# Mutations at the interface between a nanobody and AlkB

The target is the alpha-ketoglutarate-dependent dioxygenase AlkB from Bacteroidota.

Target sequence: MLSGRLNYYRDGNDSVAWHSDKDTIPGLKTEIASVSLGQERNFDFRNKDDHKQQYSIKSEHGSLLLMKPDLQKYWEHRIAKSARPMQARINLTFRKVIV

Starting nanobody, numbered sequentially rather than by an antibody scheme: QVQLVESGGGSVQAGGSLRLSCAASGNTSSIALVGWFRQAPGKEREGVAALLRSLGLTYYADSVKGRFTVSLDNAKNTVYLQMNSLKPEDTALYYCAAALDPIYVRPLDRRYYDYWGQGTQVTVSA

Computed backbone of the complex, before any changes:
């Protein structure tokens, strides 16, 4: 099963807090493909059990982030606010249930 | 391990068409992304097109948008590059490449690809 979602970030003040994506269908694994267009933003990950373990990836224009089910089980992710002048960003999220 | 074999290269006049094939063998179920790259003499290898197998998402370099189409035949484990309206500037050695289960990738950046074919020559005469 495939579904899509568009998220629009106008500037650095638009953000999303730390979270993990929920399963599309409870009990079934979901792969998420996140396509970034426009302004790059830092995409942060942190370990749920140890918030000191963090990584950041720049979500560059035209880049693809693949989030496997194990990522959602052990890690949270976010896009932090930024005071730096920024242009708009569009994120297209595609979800596929893995059977 | 994954093996990639390109075919379909050749010589054509400007305005012509060619269809390249990339046949994959070995542990192909792990291939997440297939990319087409090209290298002209004296230039760096550059990304041309890419396809994400799971979702059918495609990416194209600006220089080929509207002229090239990447597609997949899952039954044959083969990715195609349909090249239309060919120009002399498209002359290059074309490579197929595969990335296995990446977390983050720039689809047209060669540094994210793990396996590569030997290449097939495309020559476009004026």
């Amino acid at each position: 099963m495939l579904s899509g979602r568009l998220n629009y970030y106008r500037d650095g003040n638009d953000s999303v807090a730390w979270h993990s994506d929920k399963d599309t269908i409870p009990g079934l694994k979901t792969e998420i493909a996140s396509v970034s267009l426009g302004q790059e933003r830092n995409f942060d990950f942190r370990n749920k059990d140890d918030h000191k373990q963090q990584y950041s990836i720049k979500s560059e224009h035209g880049s693809l982030l693949l989030m496997k089910p194990d990522l959602q089980k052990y890690w949270e992710h976010r896009i932090a606010k930024s005071a730096r002048p920024m242009q708009a960003r569009i994120n297209l999220t595609f979800r596929k249930v893995i059977v | 391990q994954v093996q990639l074999v390109e075919s379909g290269g050749g010589s054509v006049q400007a305005g012509g068409s060619l269809r390249l094939s990339c046949a994959a063998s070995g542990n192909t179920s792990s291939i997440a992304l297939v990319g087409w790259f090209r290298q002209a003499p004296g230039k760096e290898r550059e990304g041309v097109a890419a396809l994400l197998r799971s979702l059918g998402l495609t990416y194209y370099a600006d220089s080929v948008k509207g002229r090239f189409t990447v597609s997949l035949d899952n039954a044959k484990n083969t990715v195609y590059l349909q090249m239309n309206s060919l120009k002399p500037e498209d002359t290059a050695l074309y490579y197929c490449a595969a990335a296995l289960d990446p977390i983050y990738v720039r689809p047209l950046d060669r540094r994210y690809y793990d396996y590569w074919g030997q290449g097939t020559q495309v020559t476009v005469s004026a």

All structures and mutational effects described here come from computation, not from experimental measurement.

## CDR2 and the adjoining CDR3 contacts

The first variant carries L57→F, at a CDR2 leucine that rests against target F94. It ranks worse than the starting design, which remains the running best. The complex cannot be modelled reliably, so contacts offer no explanation, although the ring may be too bulky here.

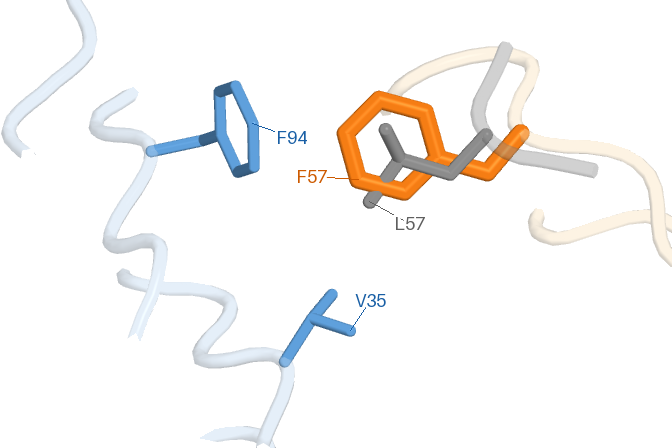
L57→F near target V35 and F94, with the old side chain in gray, the new one in orange and target residues in blue. Only one of the repeated predictions is pictured each time, with dashes for its possible hydrogen bonds; the description keeps to bonds found in a majority of the models.

L55→Y changes a CDR2 leucine lying among target L2, A33, F94 and K96. This variant is predicted to bind better and becomes the running best. The tyrosine packs against target E31, A33, L66, F94 and K96 and hydrogen-bonds to E31, while binder S54 now bonds to K96 through its side chain instead of its backbone. The ring probably fills the site more fully while bringing a hydroxyl to its acidic edge.

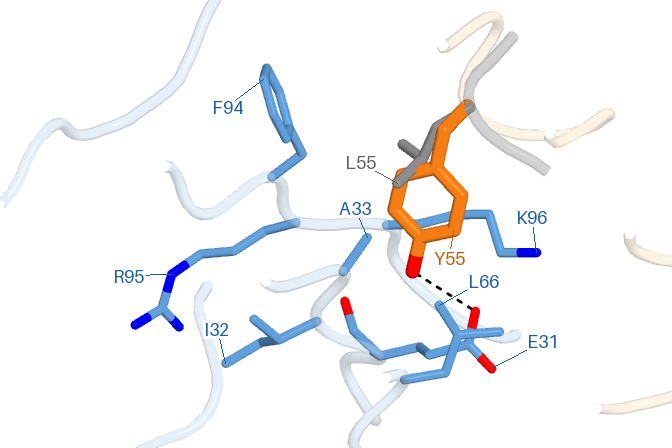
L55→Y among target E31, A33, L66, F94 and K96.

In Y59→S + P102→G + Y104→F, the first residue only grazes the target and the second lies against target L66. Binder Y104 contacts target I57 and S63 and hydrogen-bonds to E60 and the K58 backbone. The combination ranks far worse and yields no dependable structure. Losing the Y104 hydroxyl or loosening CDR3 with glycine could be responsible, but the effects cannot be separated.

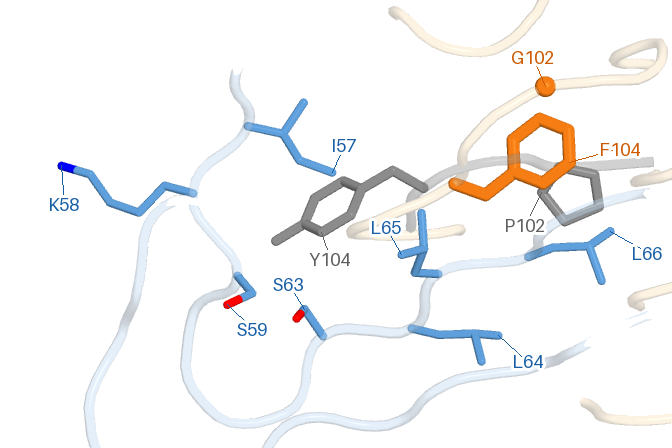
Y104→F and P102→G beside target I57, K58, S63 and L66.

S54→R replaces the serine that touches and hydrogen-bonds to target K96. Predicted binding is essentially unchanged, and the mutation is not kept. The arginine forms a salt bridge with target E31, a gain perhaps offset by losing the serine's contacts and the packing of binder Y55 against target L66.

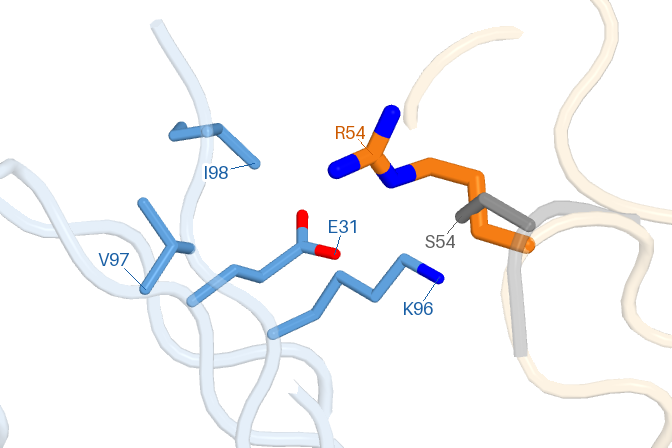
S54→R near target E31 and K96.

Y55→I + P102→L + R106→E alters the tyrosine bonded to target E31, the proline on target L66 and an arginine that skims target E60. The variant is predicted to bind far worse, and its placement is uncertain. Loss of the ring and repulsion between the new glutamate and E60 are both plausible causes.

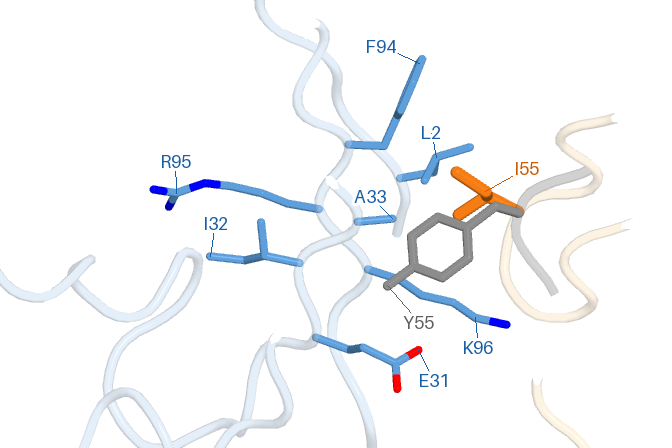
Y55→I among target L2, E31, A33, F94 and K96.

R106→E + D109→P + Y112→F is confined to CDR3, where R106 lightly brushes target E60, G62 and S63 and the other two residues make no lasting contact. It ranks far worse than the running best, with no credible binding mode. Such sparse contacts explain little, though charge repulsion or a loop distorted by proline may contribute.

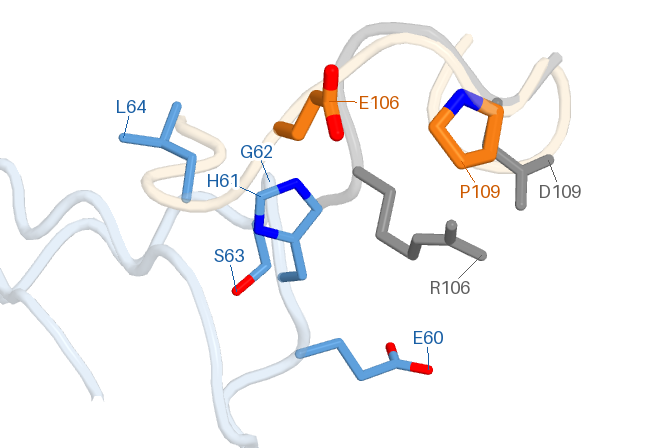
R106→E and D109→P near target E60, G62 and S63, with the variant superimposed on the earlier pose.

Y55→I + L57→G + P102→Q replaces the tyrosine beside target E31 and F94, the leucine on target L2 and F94, and the proline on target L66. Predicted binding is far worse. No reliable complex emerges, possibly because the mutations together remove much of the nonpolar surface covering the target's strands.

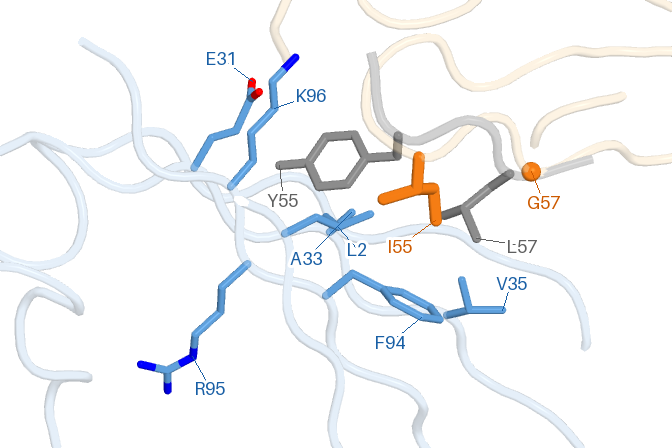
Y55→I and L57→G facing target L2, E31, V35 and F94.

## The target strand from G62 to L66 and its flanks

S54→R + Y59→W + I103→L changes the serine at target K96, a tyrosine loosely adjoining target V35, G62 and L64, and an isoleucine whose backbone pairs with target L66. The variant ranks better, and all three mutations enter the running best.

Binder L103 keeps the backbone bond and adds packing against target I57 and L65, while W59 lies on target L64 and hydrogen-bonds to the G62 backbone. Binder R54 forms a salt bridge with target E31 and contacts K96, despite sitting near the like charge of K68. Binder L52 and P102 no longer pack against target L66. Since S54→R alone is neutral, the gain may come from the new hydrophobic contacts, although neither of the other mutations is isolated.

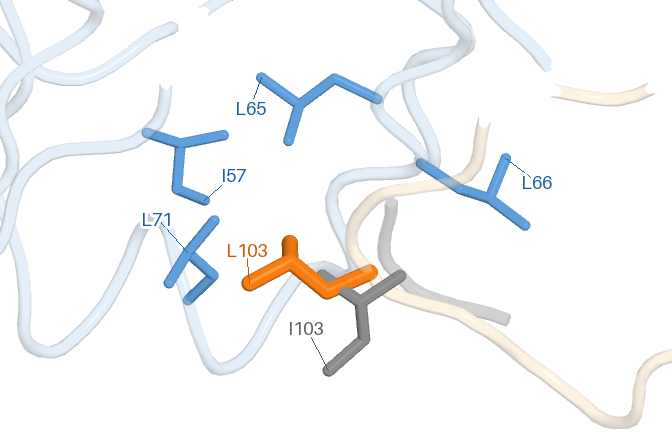
I103→L among target I57, L65, L66 and L71.

Y104→I removes a ring that lies against target I57, K58 and S63, in a residue that hydrogen-bonds to the E60 side chain and the K58 and E60 backbones. The result ranks worse. Isoleucine retains only the I57 contact, and binder R106 loses its packing against target E60. Hydrophobicity alone seems insufficient where tyrosine reaches across to polar partners.

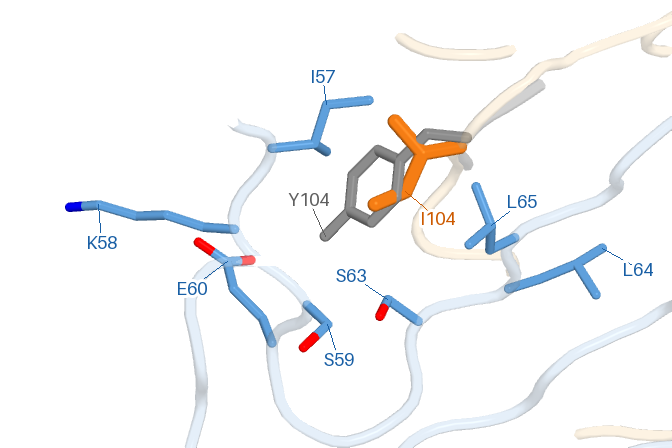
Y104→I beside target I57, K58, E60 and S63.

Y55→R + R106→L + P107→N affects the tyrosine bonded to target E31, an arginine now salt-bridged to target E60, and a proline at the fringe of target G62 to L64. This variant is predicted to bind far worse and cannot be placed with confidence. It may suffer both from putting a charge beside target K96 and from removing the partner of E60.

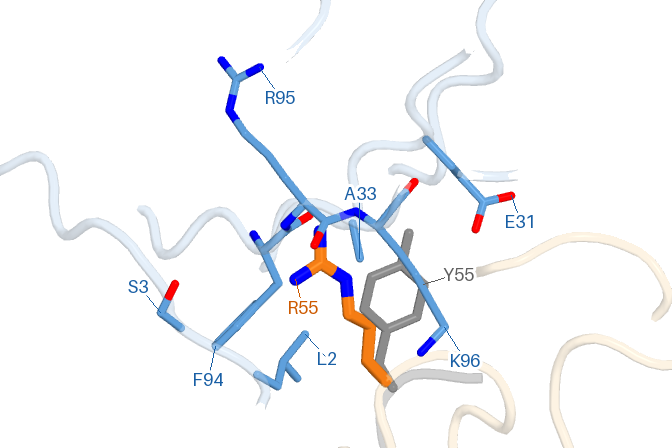
Y55→R near target E31, F94 and K96, with the variant overlaid on the earlier pose.

Y55→Q + Y104→E + V105→Y exchanges the tyrosines bonded to target E31 and E60, along with a valine that packs and pairs its backbone with target L64. It ranks far worse, leaving no trustworthy structure. Losing both rings, placing an acid near E60 and crowding the paired strands could each play a part.

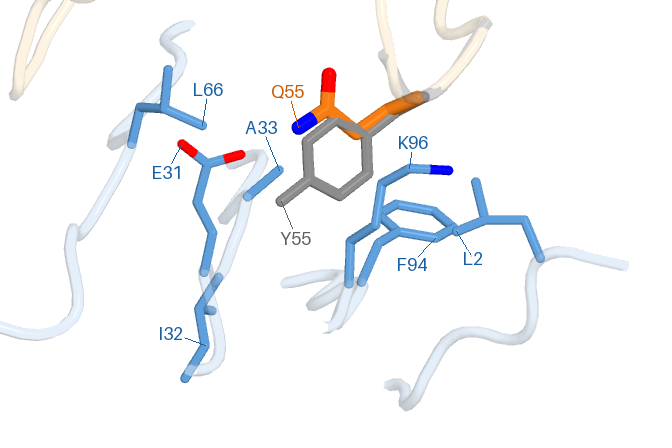
Y55→Q near target E31, A33, F94 and K96, with the variant overlaid on the earlier pose.

## The sheet face around target A33, L64 and F94

Y55→I by itself replaces the tyrosine that contacts target L2, A33, L66, F94 and K96 and bonds to both the side chain and backbone of E31. Predicted binding is far worse. The nanobody adopts a different pose, with I55 against the target's F45, Y55, L71 and W75. A short, branched side chain apparently cannot hold the original site, which could also account for the earlier combinations containing this mutation.

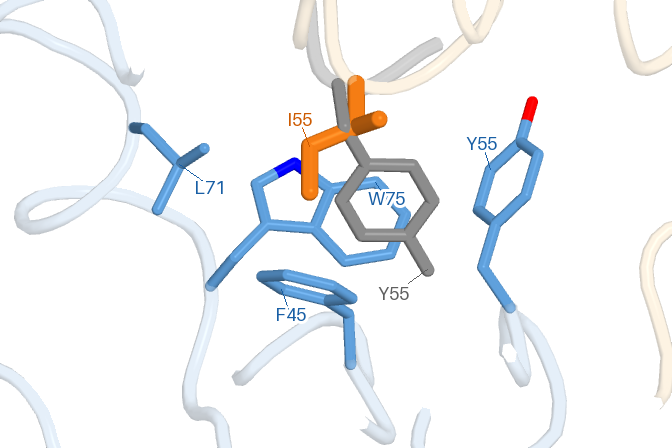
Binder Y55→I near target F45, Y55, L71 and W75, with the old binder superimposed on the new pose.

L57→P puts proline in place of the leucine on target F94. The variant ranks worse. Although proline touches target V35 and F94, binder R54 loses its backbone bond to target K96, Y55 its bond to the target E31 backbone, and Y104 its packing against target K58. The constrained backbone may displace neighbouring CDR2 residues.

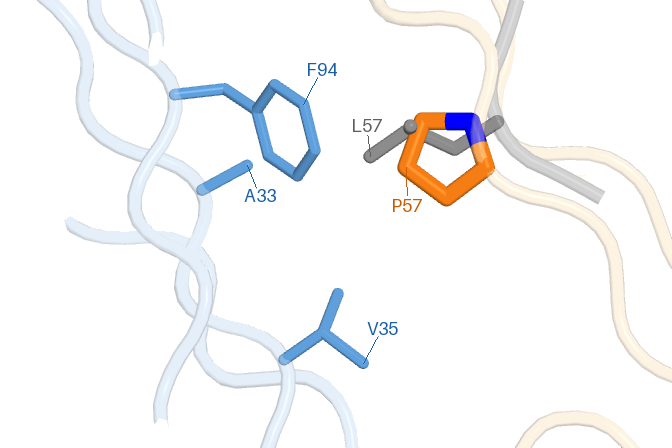
L57→P beside target A33, V35 and F94.

A32→T + L52→F + Y55→F involves a CDR1 alanine just within reach of target L66, a leucine on target L64 and the tyrosine bonded to target E31. It is predicted to bind worse. Binder T32 stays peripheral, F52 extends to target A33 and L66, and F55 occupies the tyrosine's site without its hydrogen bonds. The missing hydroxyl is a reasonable suspect, though the other mutations may share the cost.

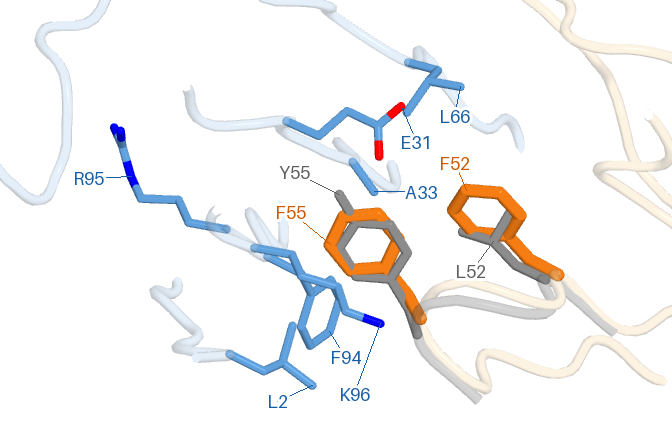
Y55→F and L52→F against target E31, A33, L66 and F94.

L52→M + L103→Q + V105→T changes the two residues packed against target L64 and, at position 103, the leucine on target I57 and L65. The combination ranks far worse. The pose shifts, none of the new residues holds a steady contact, and the backbone pairing with target L64 and L66 disappears, as do CDR2 hydrogen bonds to target K96 and the E31 backbone. More polar side chains probably suit this hydrophobic strand poorly.

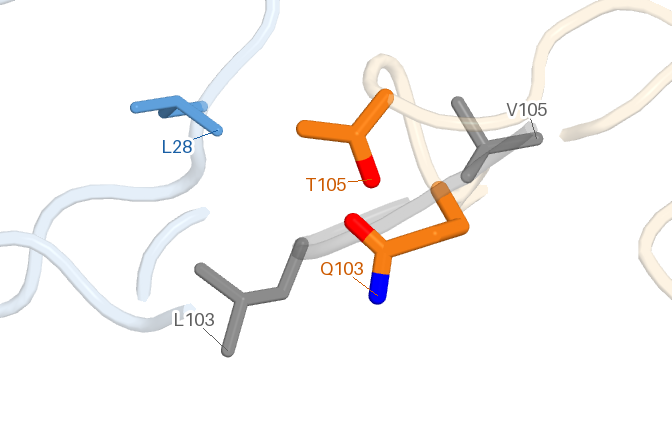
L103→Q and V105→T with target L28, the old binder being superimposed on the new pose.

A32→L + P102→S + P107→Y alters residues with only glancing contacts, the first two at target L66 and the third at target G62 to L64. The variant is predicted to bind better and becomes the running best.

Binder L32 now packs against target L66, while S102 remains marginal. Y107 lies on target V35, G62 and S63 and pairs its backbone with G62. Binder Y104 gains contact with target L65, whereas W59 gives up its contacts with target G62 and L64. Larger side chains at the rim and extended backbone pairing plausibly explain the gain, but no single mutation can be credited.

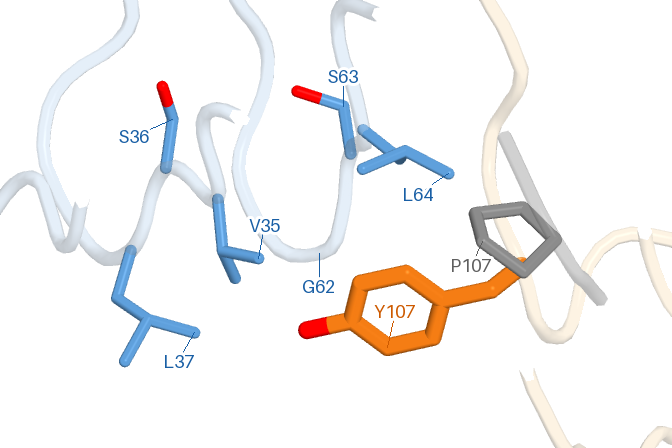
P107→Y beside target V35, G62, S63 and L64.

## The site between target E31 and K96

Y55→L restores the starting residue, replacing a tyrosine that bonds to target E31 and contacts L2, A33, F94 and K96. It ranks far worse than the running best, and no reliable pose is found. Leucine lacks both the ring and the hydroxyl, but the contacts do not explain why it supports a pose in the starting design and not here.

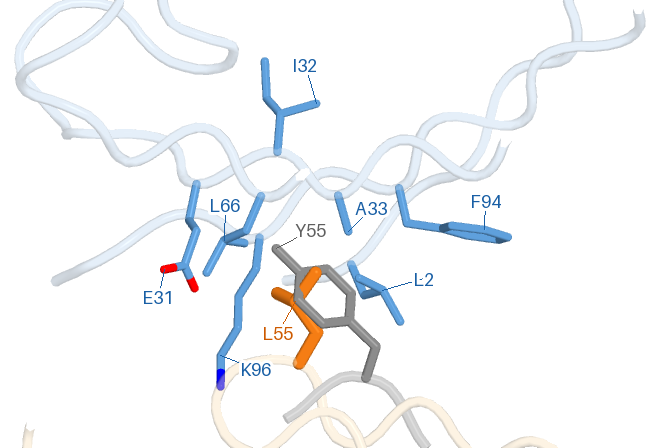
Y55→L among target L2, E31, A33, F94 and K96.

Y55→R places a positive charge at the same position, where tyrosine spans target E31, F94 and K96. Predicted binding is far worse, and the complex has no well-defined arrangement. Arginine could in principle pair with E31, but it probably replaces the ring's packing poorly and may be repelled by K96.

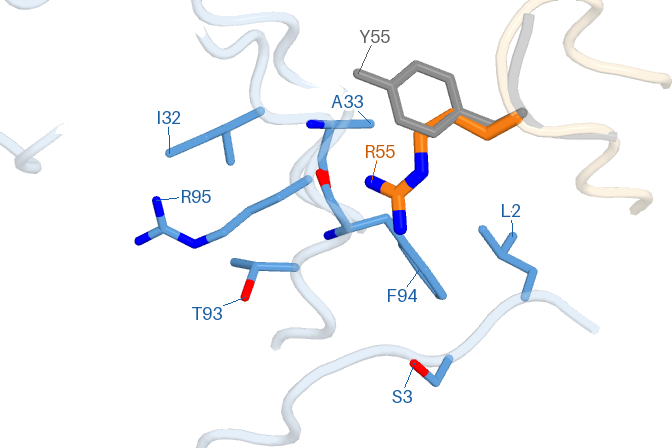
Y55→R near target L2, A33, F94 and R95, with the variant overlaid on the earlier pose.

L52→V + Y55→E + R106→H changes the leucine on target L64, the tyrosine bonded to target E31 and the arginine resting on target E60. This variant ranks far worse and gives no dependable model. A glutamate facing E31 in a largely nonpolar site is a likely liability, although the other mutations may add to it.

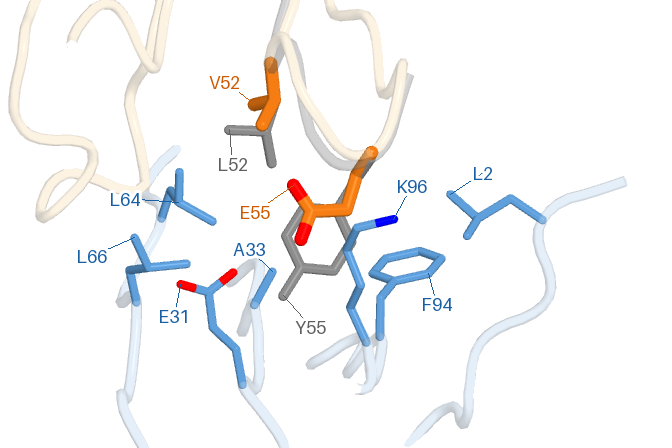
Y55→E and L52→V near target E31, A33, L64 and F94, with the variant overlaid on the earlier pose.

## The interface as a whole

The best design overall carries A32→L + S54→R + L55→Y + Y59→W + P102→S + I103→L + P107→Y. It ranks far better than the starting nanobody, and its interface is predicted with confidence.

Final sequence: QVQLVESGGGSVQAGGSLRLSCAASGNTSSILLVGWFRQAPGKEREGVAALLRRYGLTWYADSVKGRFTVSLDNAKNTVYLQMNSLKPEDTALYYCAAALDSLYVRYLDRRYYDYWGQGTQVTVSA

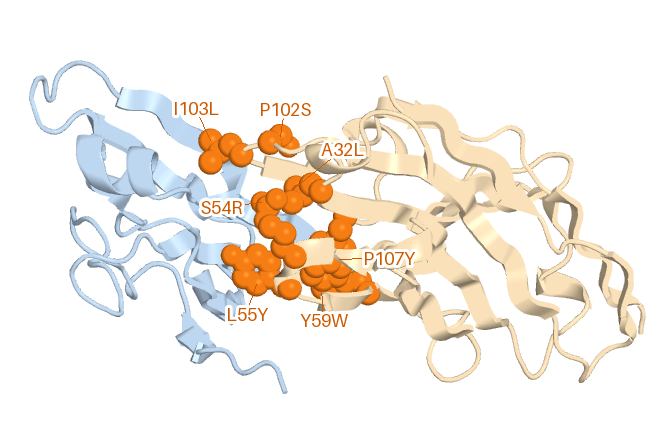
The final complex, with the target in pale blue, the binder in pale orange and side chains that differ from the start as orange spheres.

The predictions favor a binder that covers the target's hydrophobic strands and reaches the acidic residues on either side with tyrosines. The clearest preference is at binder position 55, where the ring lies against target L2, A33, F94 and K96 and the hydroxyl can bond to E31. Leucine, isoleucine and arginine each rank lower there. At binder position 104, tyrosine similarly joins packing on target I57 to hydrogen bonds around E60, and it outranks isoleucine.

Between these sites, the favored design pairs the backbones of binder positions 103, 105 and 107 with target L66, L64 and G62, using leucine, valine and tyrosine. Leucines at binder positions 32, 52 and 57 and tryptophan at 59 extend the nonpolar cover. At the edges, binder R54, D101 and R106 meet the opposite charges of target E31, K68 and E60. Most of these assignments rest on combined mutations or modelled contacts alone, and R54 brings no gain by itself.

The predictions argue against replacing Y55 or Y104 in the binder and against phenylalanine or proline at position 57. More tentatively, because the evidence comes from combinations, they also disfavor polar side chains at positions 103 and 105 and an acidic residue at 106.